The binder covers a stretch of target surface formed by exposed beta strands, the loops that follow them and part of a neighbouring helix, with hydrophobic side chains lying among polar and charged ones. The target is 2-amino-4-hydroxy-6-hydroxymethyldihydropteridine pyrophosphokinase from Spirochaetota, an enzyme of folate biosynthesis.

Target sequence: MEVVTLGLGANRSFNNSSPVQTLLLAVRALRTVLSDLRFSSVYQTGALYVTDQADFYNMIVRGGFEGSPQTLLSCIHDIENRYGRDRSQEVRNGPRTLDIDIELFGNTLVHQKNLIIPHERMLERAFVLVPLVEILRNSADTERSGLSLYESCLEREAVSAQKISKFLDAAEFQAQL

Starting binder, a 76-residue minibinder: EDESDATIFLFMLEALQDYLETGKLPKIQIDEEDFEAIIENRGGEFYEEYGSETKEAAKKFFEYLKSRGLLRKRRR

This is the structural model for those sequences.
Amino acid sequence: MEVVTLGLGANRSFNNSSPVQTLLLAVRALRTVLSDLRFSSVYQTGALYVTDQADFYNMIVRGGFEGSPQTLLSCIHDIENRYGRDRSQEVRNGPRTLDIDIELFGNTLVHQKNLIIPHERMLERAFVLVPLVEILRNSADTERSGLSLYESCLEREAVSAQKISKFLDAAEFQAQL
Amino acid sequence: EDESDATIFLFMLEALQDYLETGKLPKIQIDEEDFEAIIENRGGEFYEEYGSETKEAAKKFFEYLKSRGLLRKRRR
């Protein structure tokens, strides 16, 4: 069993669910896949705003997983298909309302055509690092592997310039599960 | 772009540090040749913050893992 770290992102939903409702559904599904599941607050990312639909919301989920990274990827795809697929078929990459990325899989390094772990962009993304640091700071010292690396990455200008703010605290998210 | 290898390289260094502190070896699902190529990484510019010493450490770790038979190609 390995402790895995997943990045969840949601926007205005298929089926009229809010982004937070989409994240709640995803976390409920992930409870059946991961043991001892923990999660961060929900953060709103401030992309360069051109319209009112800059409502992308991110959180980190961590928990124990029994299986291979490839099995986890399959589980994630099933959850994304169930809760995050737009039924429109006009575009090959039709609009998504839910994305789940594998950020970390214990200390495992994977470099395959369709699976790279750790996630190749995690160290440049505030919407990964901010919630991840939140979880790690609230964890026992033995569970904080990588914290100093992530904190140093957040100090880089390319990352610190990214707009991100807490939208829904972890306790409030828990209350709605 | 060349930054796709930077993250795995940094985590190779983290795995080395963990090994030195705890004796725990990482699980690696990377072909031996790909692992070597990531360490030799042609993106030297974006690794400048970490310096040549970190690249040297990653090379030594690779050779150590290889000498222990801990890096094998998945064949068949």

The binder lays its first helix across the target's surface around Pro118 and Leu123, and pairs a short strand with the target strand carrying Leu109. All the complexes are computational models, so every binding outcome is a prediction and not a measurement. Each step mutates the best design so far, the template, and is compared with it.

The first step changes glutamate 3 to arginine in the binder's first helix, where the glutamate sits close to the like charge of the target's Glu124. The design ranks higher and becomes the template. Arg3 forms a salt bridge with Glu124 and lies against Glu120 and Arg121. Turning a repulsion into an attraction probably outweighs the nearby positive charge of Arg121.

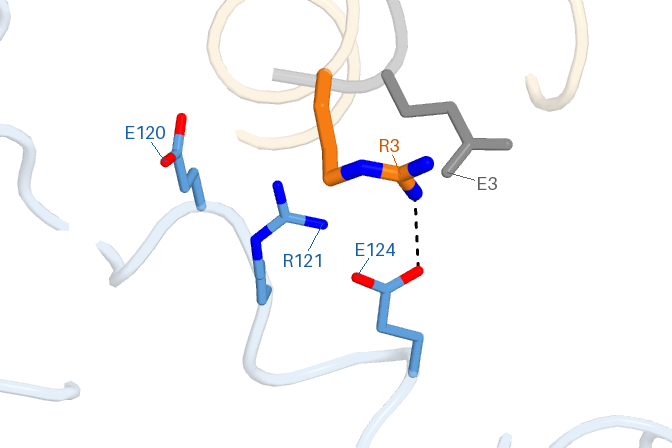
Glutamate 3 to arginine beside the target's Glu120, Arg121 and Glu124, with the old side chain gray, the new one orange and target residues blue. These views use one predicted model apiece and draw its polar contacts as dashes; the text goes by what most predictions agree on, which may be fewer bonds.

Further along that helix, glutamate 14, which rests on the target's Leu149, is changed to aspartate. Predicted affinity decreases, and the glutamate stays. Asp14 only grazes Ser145 and Gly146. The charge is the same, so the shorter reach is the likely problem.

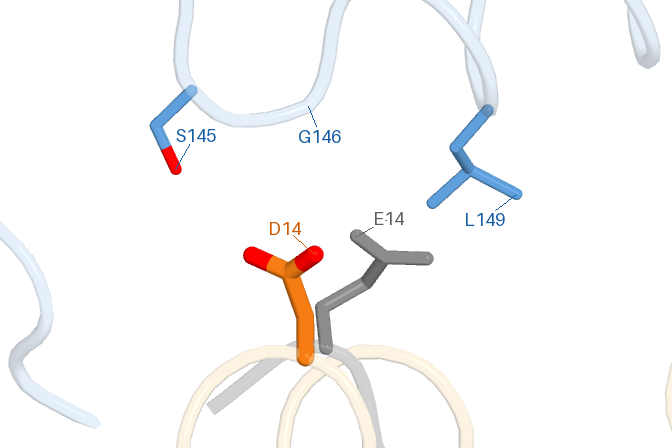
Glutamate 14 to aspartate, with the target's Ser145, Gly146 and Leu149.

Next comes serine 4 to alanine, at a binder position touching the target's Ile116 and Glu120. This is a predicted gain and is carried forward. Ala4 keeps only the Glu120 contact, so the contacts do not explain the result. Alanine's stronger preference for a helix may contribute.

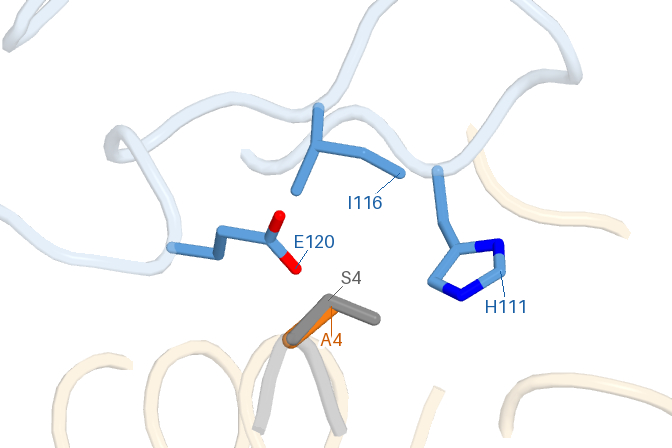
Serine 4 to alanine, with the target's His111, Ile116 and Glu120.

In the binder's second helix, phenylalanine 35 just brushes the target's Leu109, and the step tries phenylalanine 35 to tryptophan. The mutant ranks lower and is set aside. Trp35 does settle against Leu109, but the binder's Gln29 loses contact with the target's Thr108. The larger ring may nudge the binder's strand out of its preferred position.

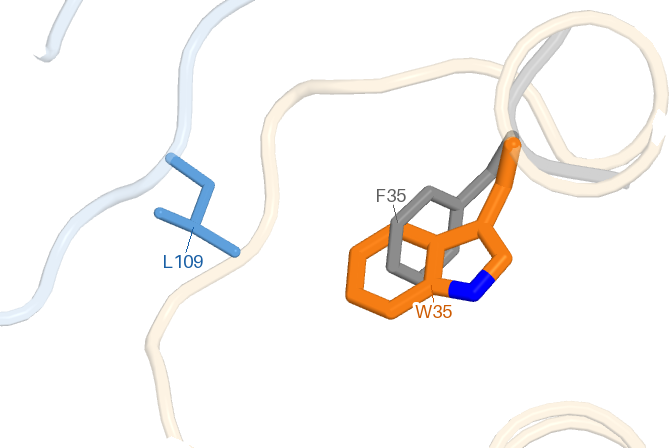
Phenylalanine 35 to tryptophan, with the target's Leu109.

Back on the first helix, phenylalanine 11 sits in a mostly hydrophobic pocket formed by the target's Leu104, Pro118, Met122, Leu123, Leu149 and Tyr150. Changing phenylalanine 11 to tryptophan brings a large predicted loss. The binder can no longer be placed reliably on the target, so there are no new contacts to read. The double ring is plausibly too big for the pocket.

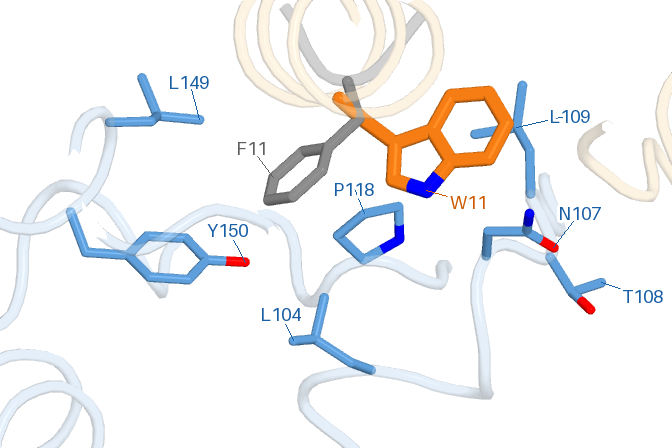
Phenylalanine 11 to tryptophan, with the target's Leu104, Asn107, Thr108, Leu109, Pro118, Leu149 and Tyr150.

The following step takes the same pocket residue, phenylalanine 11, to valine. Predicted affinity decreases sharply. Val11 reaches only Pro118, and the hydrogen bonds from the binder's Asp5 to the target's His111 and from the binder's Leu25 backbone to the target's Asn107 disappear. A short, branched side chain probably leaves the pocket underfilled and lets the binder settle differently.

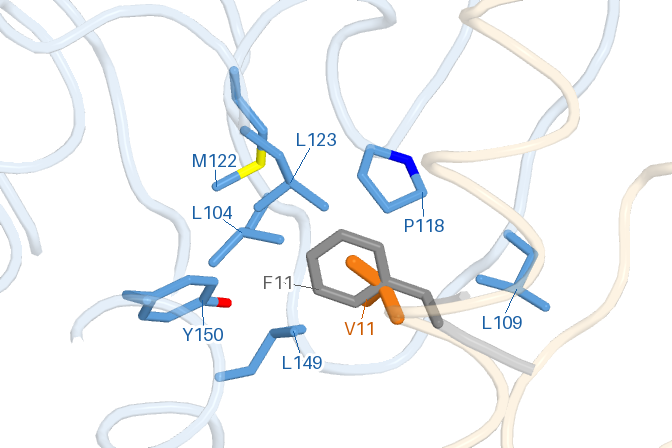
Phenylalanine 11 to valine, with the target's Leu104, Leu109, Pro118, Met122, Leu123, Leu149 and Tyr150.

Phenylalanine 11 to leucine again replaces the ring that spans the pocket from Leu104 to Tyr150. It ranks far lower, and the template keeps its phenylalanine. Leu11 touches the target's Leu104, Pro118 and Leu123 but misses Met122, Leu149 and Tyr150, and the same hydrogen bonds are lost as with valine. Hydrophobicity alone seems insufficient here, and shape probably matters.

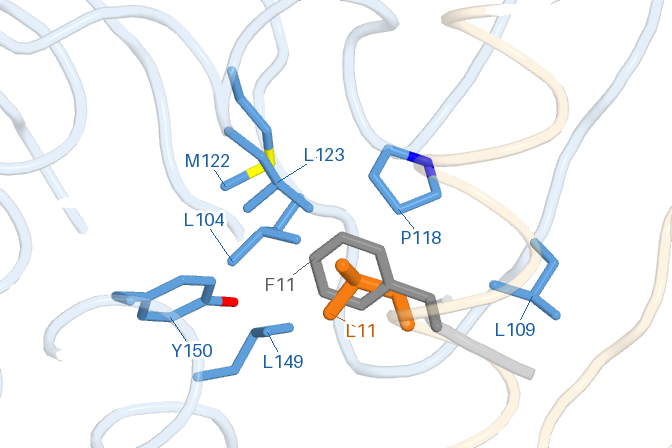
Phenylalanine 11 to leucine, with the target's Leu104, Leu109, Pro118, Met122, Leu123, Leu149 and Tyr150.

Near the binder's C terminus, arginine 72 to tyrosine alters a loop residue that only skims the target's Gln112. The mutation is predicted to be harmless but no help, and is not kept. Tyr72 is just as loosely engaged, although the binder's Tyr47 gains a contact with the target's Glu124. Position 72 is probably too peripheral to matter much.

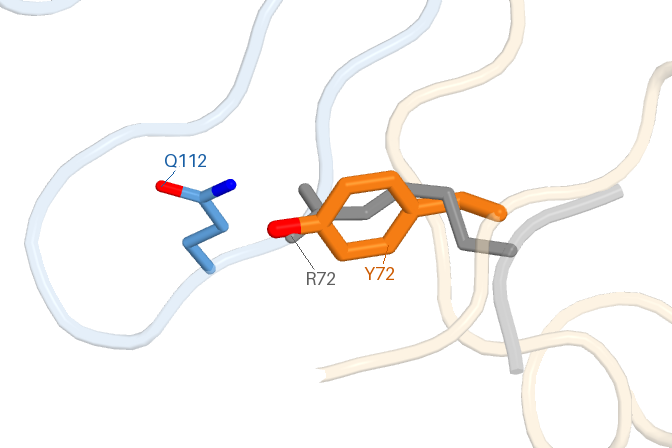
Arginine 72 to tyrosine, with the target's Gln112.

Two mutations then come together, alanine 4 to leucine and isoleucine 30 to histidine. The alanine touches the target's Glu120, while the isoleucine, just past the binder's strand, lies across the target's Leu109, Val110 and His111. The pair is predicted to be very harmful and is dropped. The binder shifts, with both new side chains against His111, and its Asp5 and Ile8 lose their hold on that histidine. Added bulk at position 4 or the loss of a hydrophobic fit at position 30 could be responsible, and the step cannot separate them.

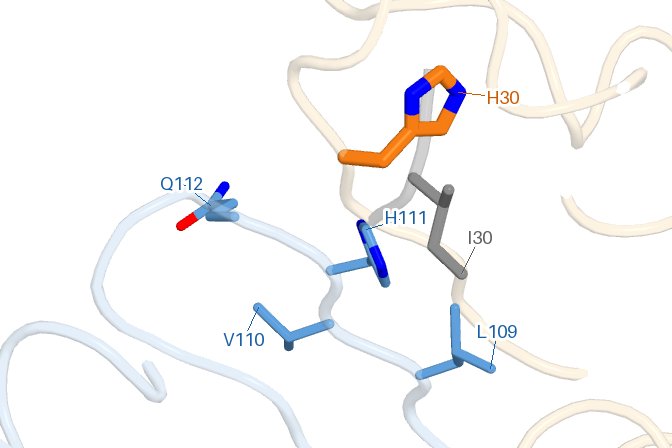
Isoleucine 30 to histidine, with the target's Leu109, Val110, His111 and Gln112.

Arginine 3 to tyrosine revisits the binder residue that lies along the target's Glu120 and Arg121 and pairs with Glu124. The result is a predicted loss, so arginine stays. Tyr3 touches the same residues but cannot form the salt bridge, which suggests that the positive charge matters beyond simply covering this patch.

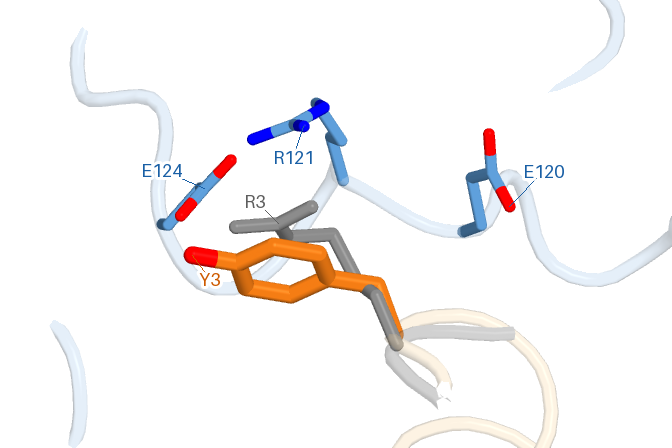
Arginine 3 to tyrosine, with the target's Glu120, Arg121 and Glu124.

Methionine 12, in the binder's first helix, makes only glancing contact with the target's Leu109. With methionine 12 changed to lysine, the design ranks far lower and is discarded. No trustworthy bound arrangement emerges. So light a contact hardly explains this, but the methionine may support the binder's own packing, or a charge may be poorly tolerated beside Leu109.

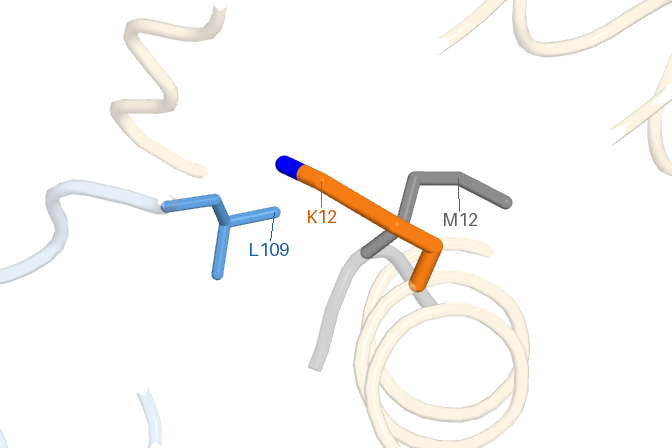
Methionine 12 to lysine, with the target's Leu109.

The next mutation is phenylalanine 11 to histidine, replacing the ring held among the target's Leu104, Pro118, Met122, Leu123, Leu149 and Tyr150. Predicted affinity increases, and this becomes the template. His11 sits against Pro118, Leu123 and Tyr150 and forms a hydrogen bond with that tyrosine. The binder's Thr7 also gains contacts with Pro118 and Leu123. Taken with tryptophan, valine and leucine, this suggests that the pocket suits a flat ring of modest size, with a polar partner for Tyr150 making up for some lost hydrophobic contact.

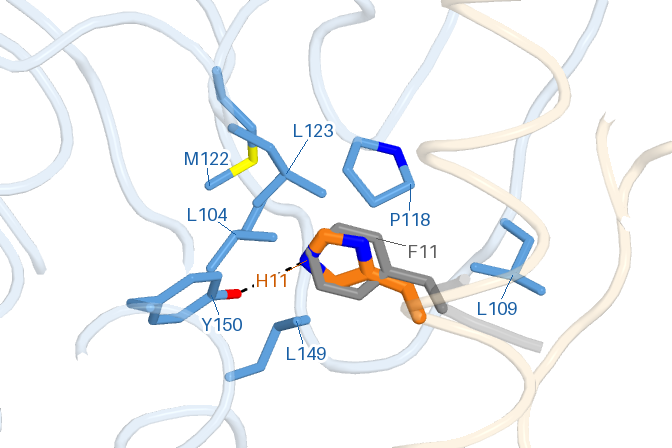
Phenylalanine 11 to histidine, with the target's Leu104, Leu109, Pro118, Met122, Leu123, Leu149 and Tyr150.

Isoleucine 30 to valine trims a single carbon from the binder side chain spanning the target's Leu109, Val110 and His111. The predicted loss is large, and isoleucine is retained. Val30 touches all the same residues, so the contacts offer no explanation. The position may need isoleucine's exact volume and shape, which would also fit the earlier pair that included histidine here.

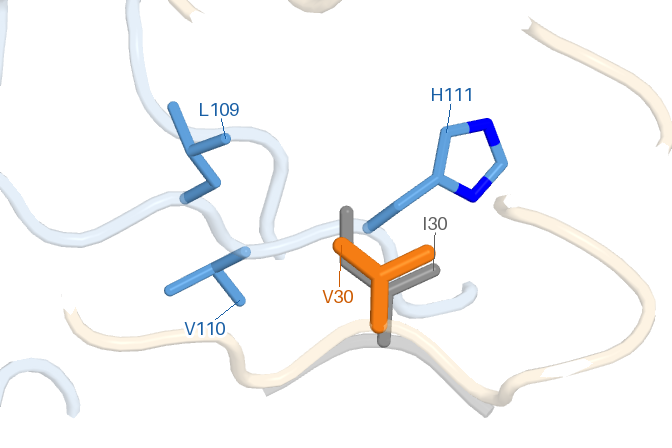
Isoleucine 30 to valine, with the target's Leu109, Val110 and His111.

Another step combines arginine 3 to valine with lysine 27 to methionine. Arg3 pairs with the target's Glu124. Lys27, on the binder's strand, pairs with the target's Glu2, rests on Thr108 and makes a backbone hydrogen bond with Leu109. The double mutant ranks far lower and is not kept. Val3 still touches Arg121 and Glu124, and Met27 keeps the Thr108 contact and the backbone bond, but both salt bridges are gone. The binder's Lys24 picks up Glu2, apparently without compensating. Lost charge pairing is the likely cause, though neither mutation can be blamed alone.

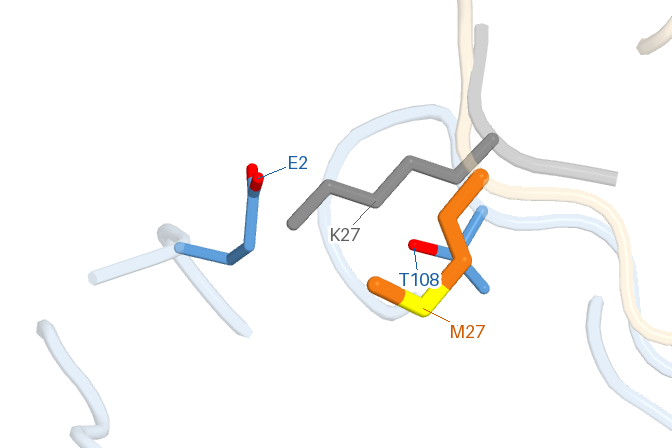
Lysine 27 to methionine, with the target's Glu2 and Thr108.

On the first helix, glutamate 14 to glutamine is tried together with glutamate 21 to alanine. Glu14 now touches the target's Gly146 and Leu149, while Glu21 has no stable contact with the target. The pair is predicted to be helpful and enters the template. Gln14 touches only Gly146 and Ala21 stays clear of the target, so new contacts do not account for the gain. Unlike aspartate, glutamine preserves the side chain's length. Removing negative charge or stabilizing the helix may help, but the credit cannot be divided.

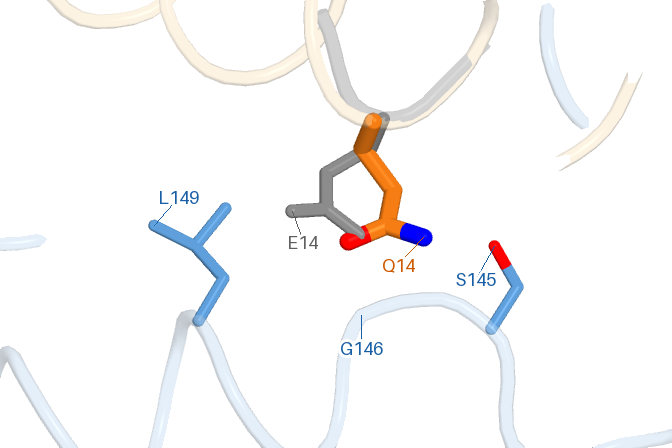
Glutamate 14 to glutamine, with the target's Ser145, Gly146 and Leu149.

On the binder's strand, glutamine 29 lies against the target's Thr108 and Val110 and makes a backbone hydrogen bond with Leu109. Changing glutamine 29 to methionine decreases predicted affinity, so the template stands. Met29 keeps all those contacts, but elsewhere the binder's Tyr47 loses its hydrogen bond to the target's Glu124 and its contact with Arg156. The local contacts do not explain this, though a small change in how the binder sits might.

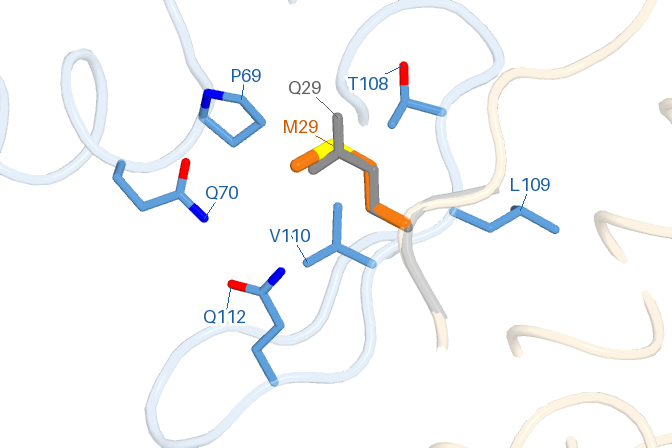
Glutamine 29 to methionine, with the target's Pro69, Gln70, Thr108, Leu109, Val110 and Gln112.

The best design overall carries glutamate 3 to arginine, serine 4 to alanine, phenylalanine 11 to histidine, glutamate 14 to glutamine and glutamate 21 to alanine. It ranks far higher than the starting binder, and its interface is modelled with confidence.

Final binder: EDRADATIFLHMLQALQDYLATGKLPKIQIDEEDFEAIIENRGGEFYEEYGSETKEAAKKFFEYLKSRGLLRKRRR

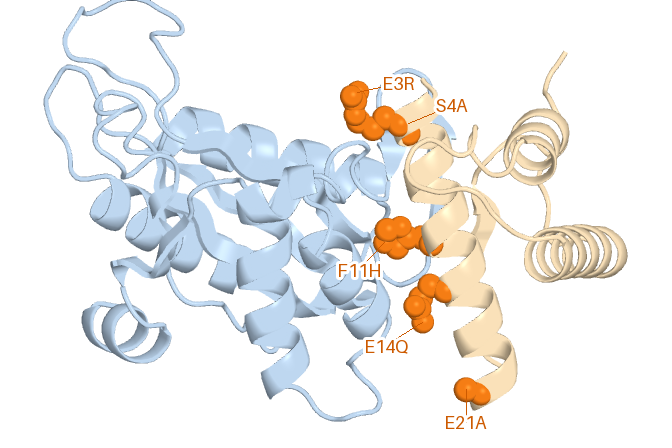
The final complex, with the target pale blue, the binder pale orange and the side chains that differ from the start as orange spheres.

For this target, the predictions favor a helix over the pocket and a strand paired with the backbone of the target's Leu109. On the helix, binder position 11 does best with a compact, flat ring that meets the target's Pro118 and Leu123 and can hydrogen bond to Tyr150. Position 3 favors a long, positive side chain for the target's Glu124, and position 4 does well with alanine. At position 14, glutamine is favored, at least alongside alanine at 21. Around the strand, the predictions favor isoleucine at position 30 against the target's Leu109, Val110 and His111, glutamine over methionine at 29 and, less certainly, lysine at 27 facing the target's Glu2.

They argue against tryptophan or branched aliphatic side chains at binder position 11, a negative or neutral residue at 3, aspartate at 14 and a smaller side chain at 30. Even light contacts with the target's Leu109 call for care, since lysine at binder position 12 and tryptophan at 35 are both predicted to be harmful.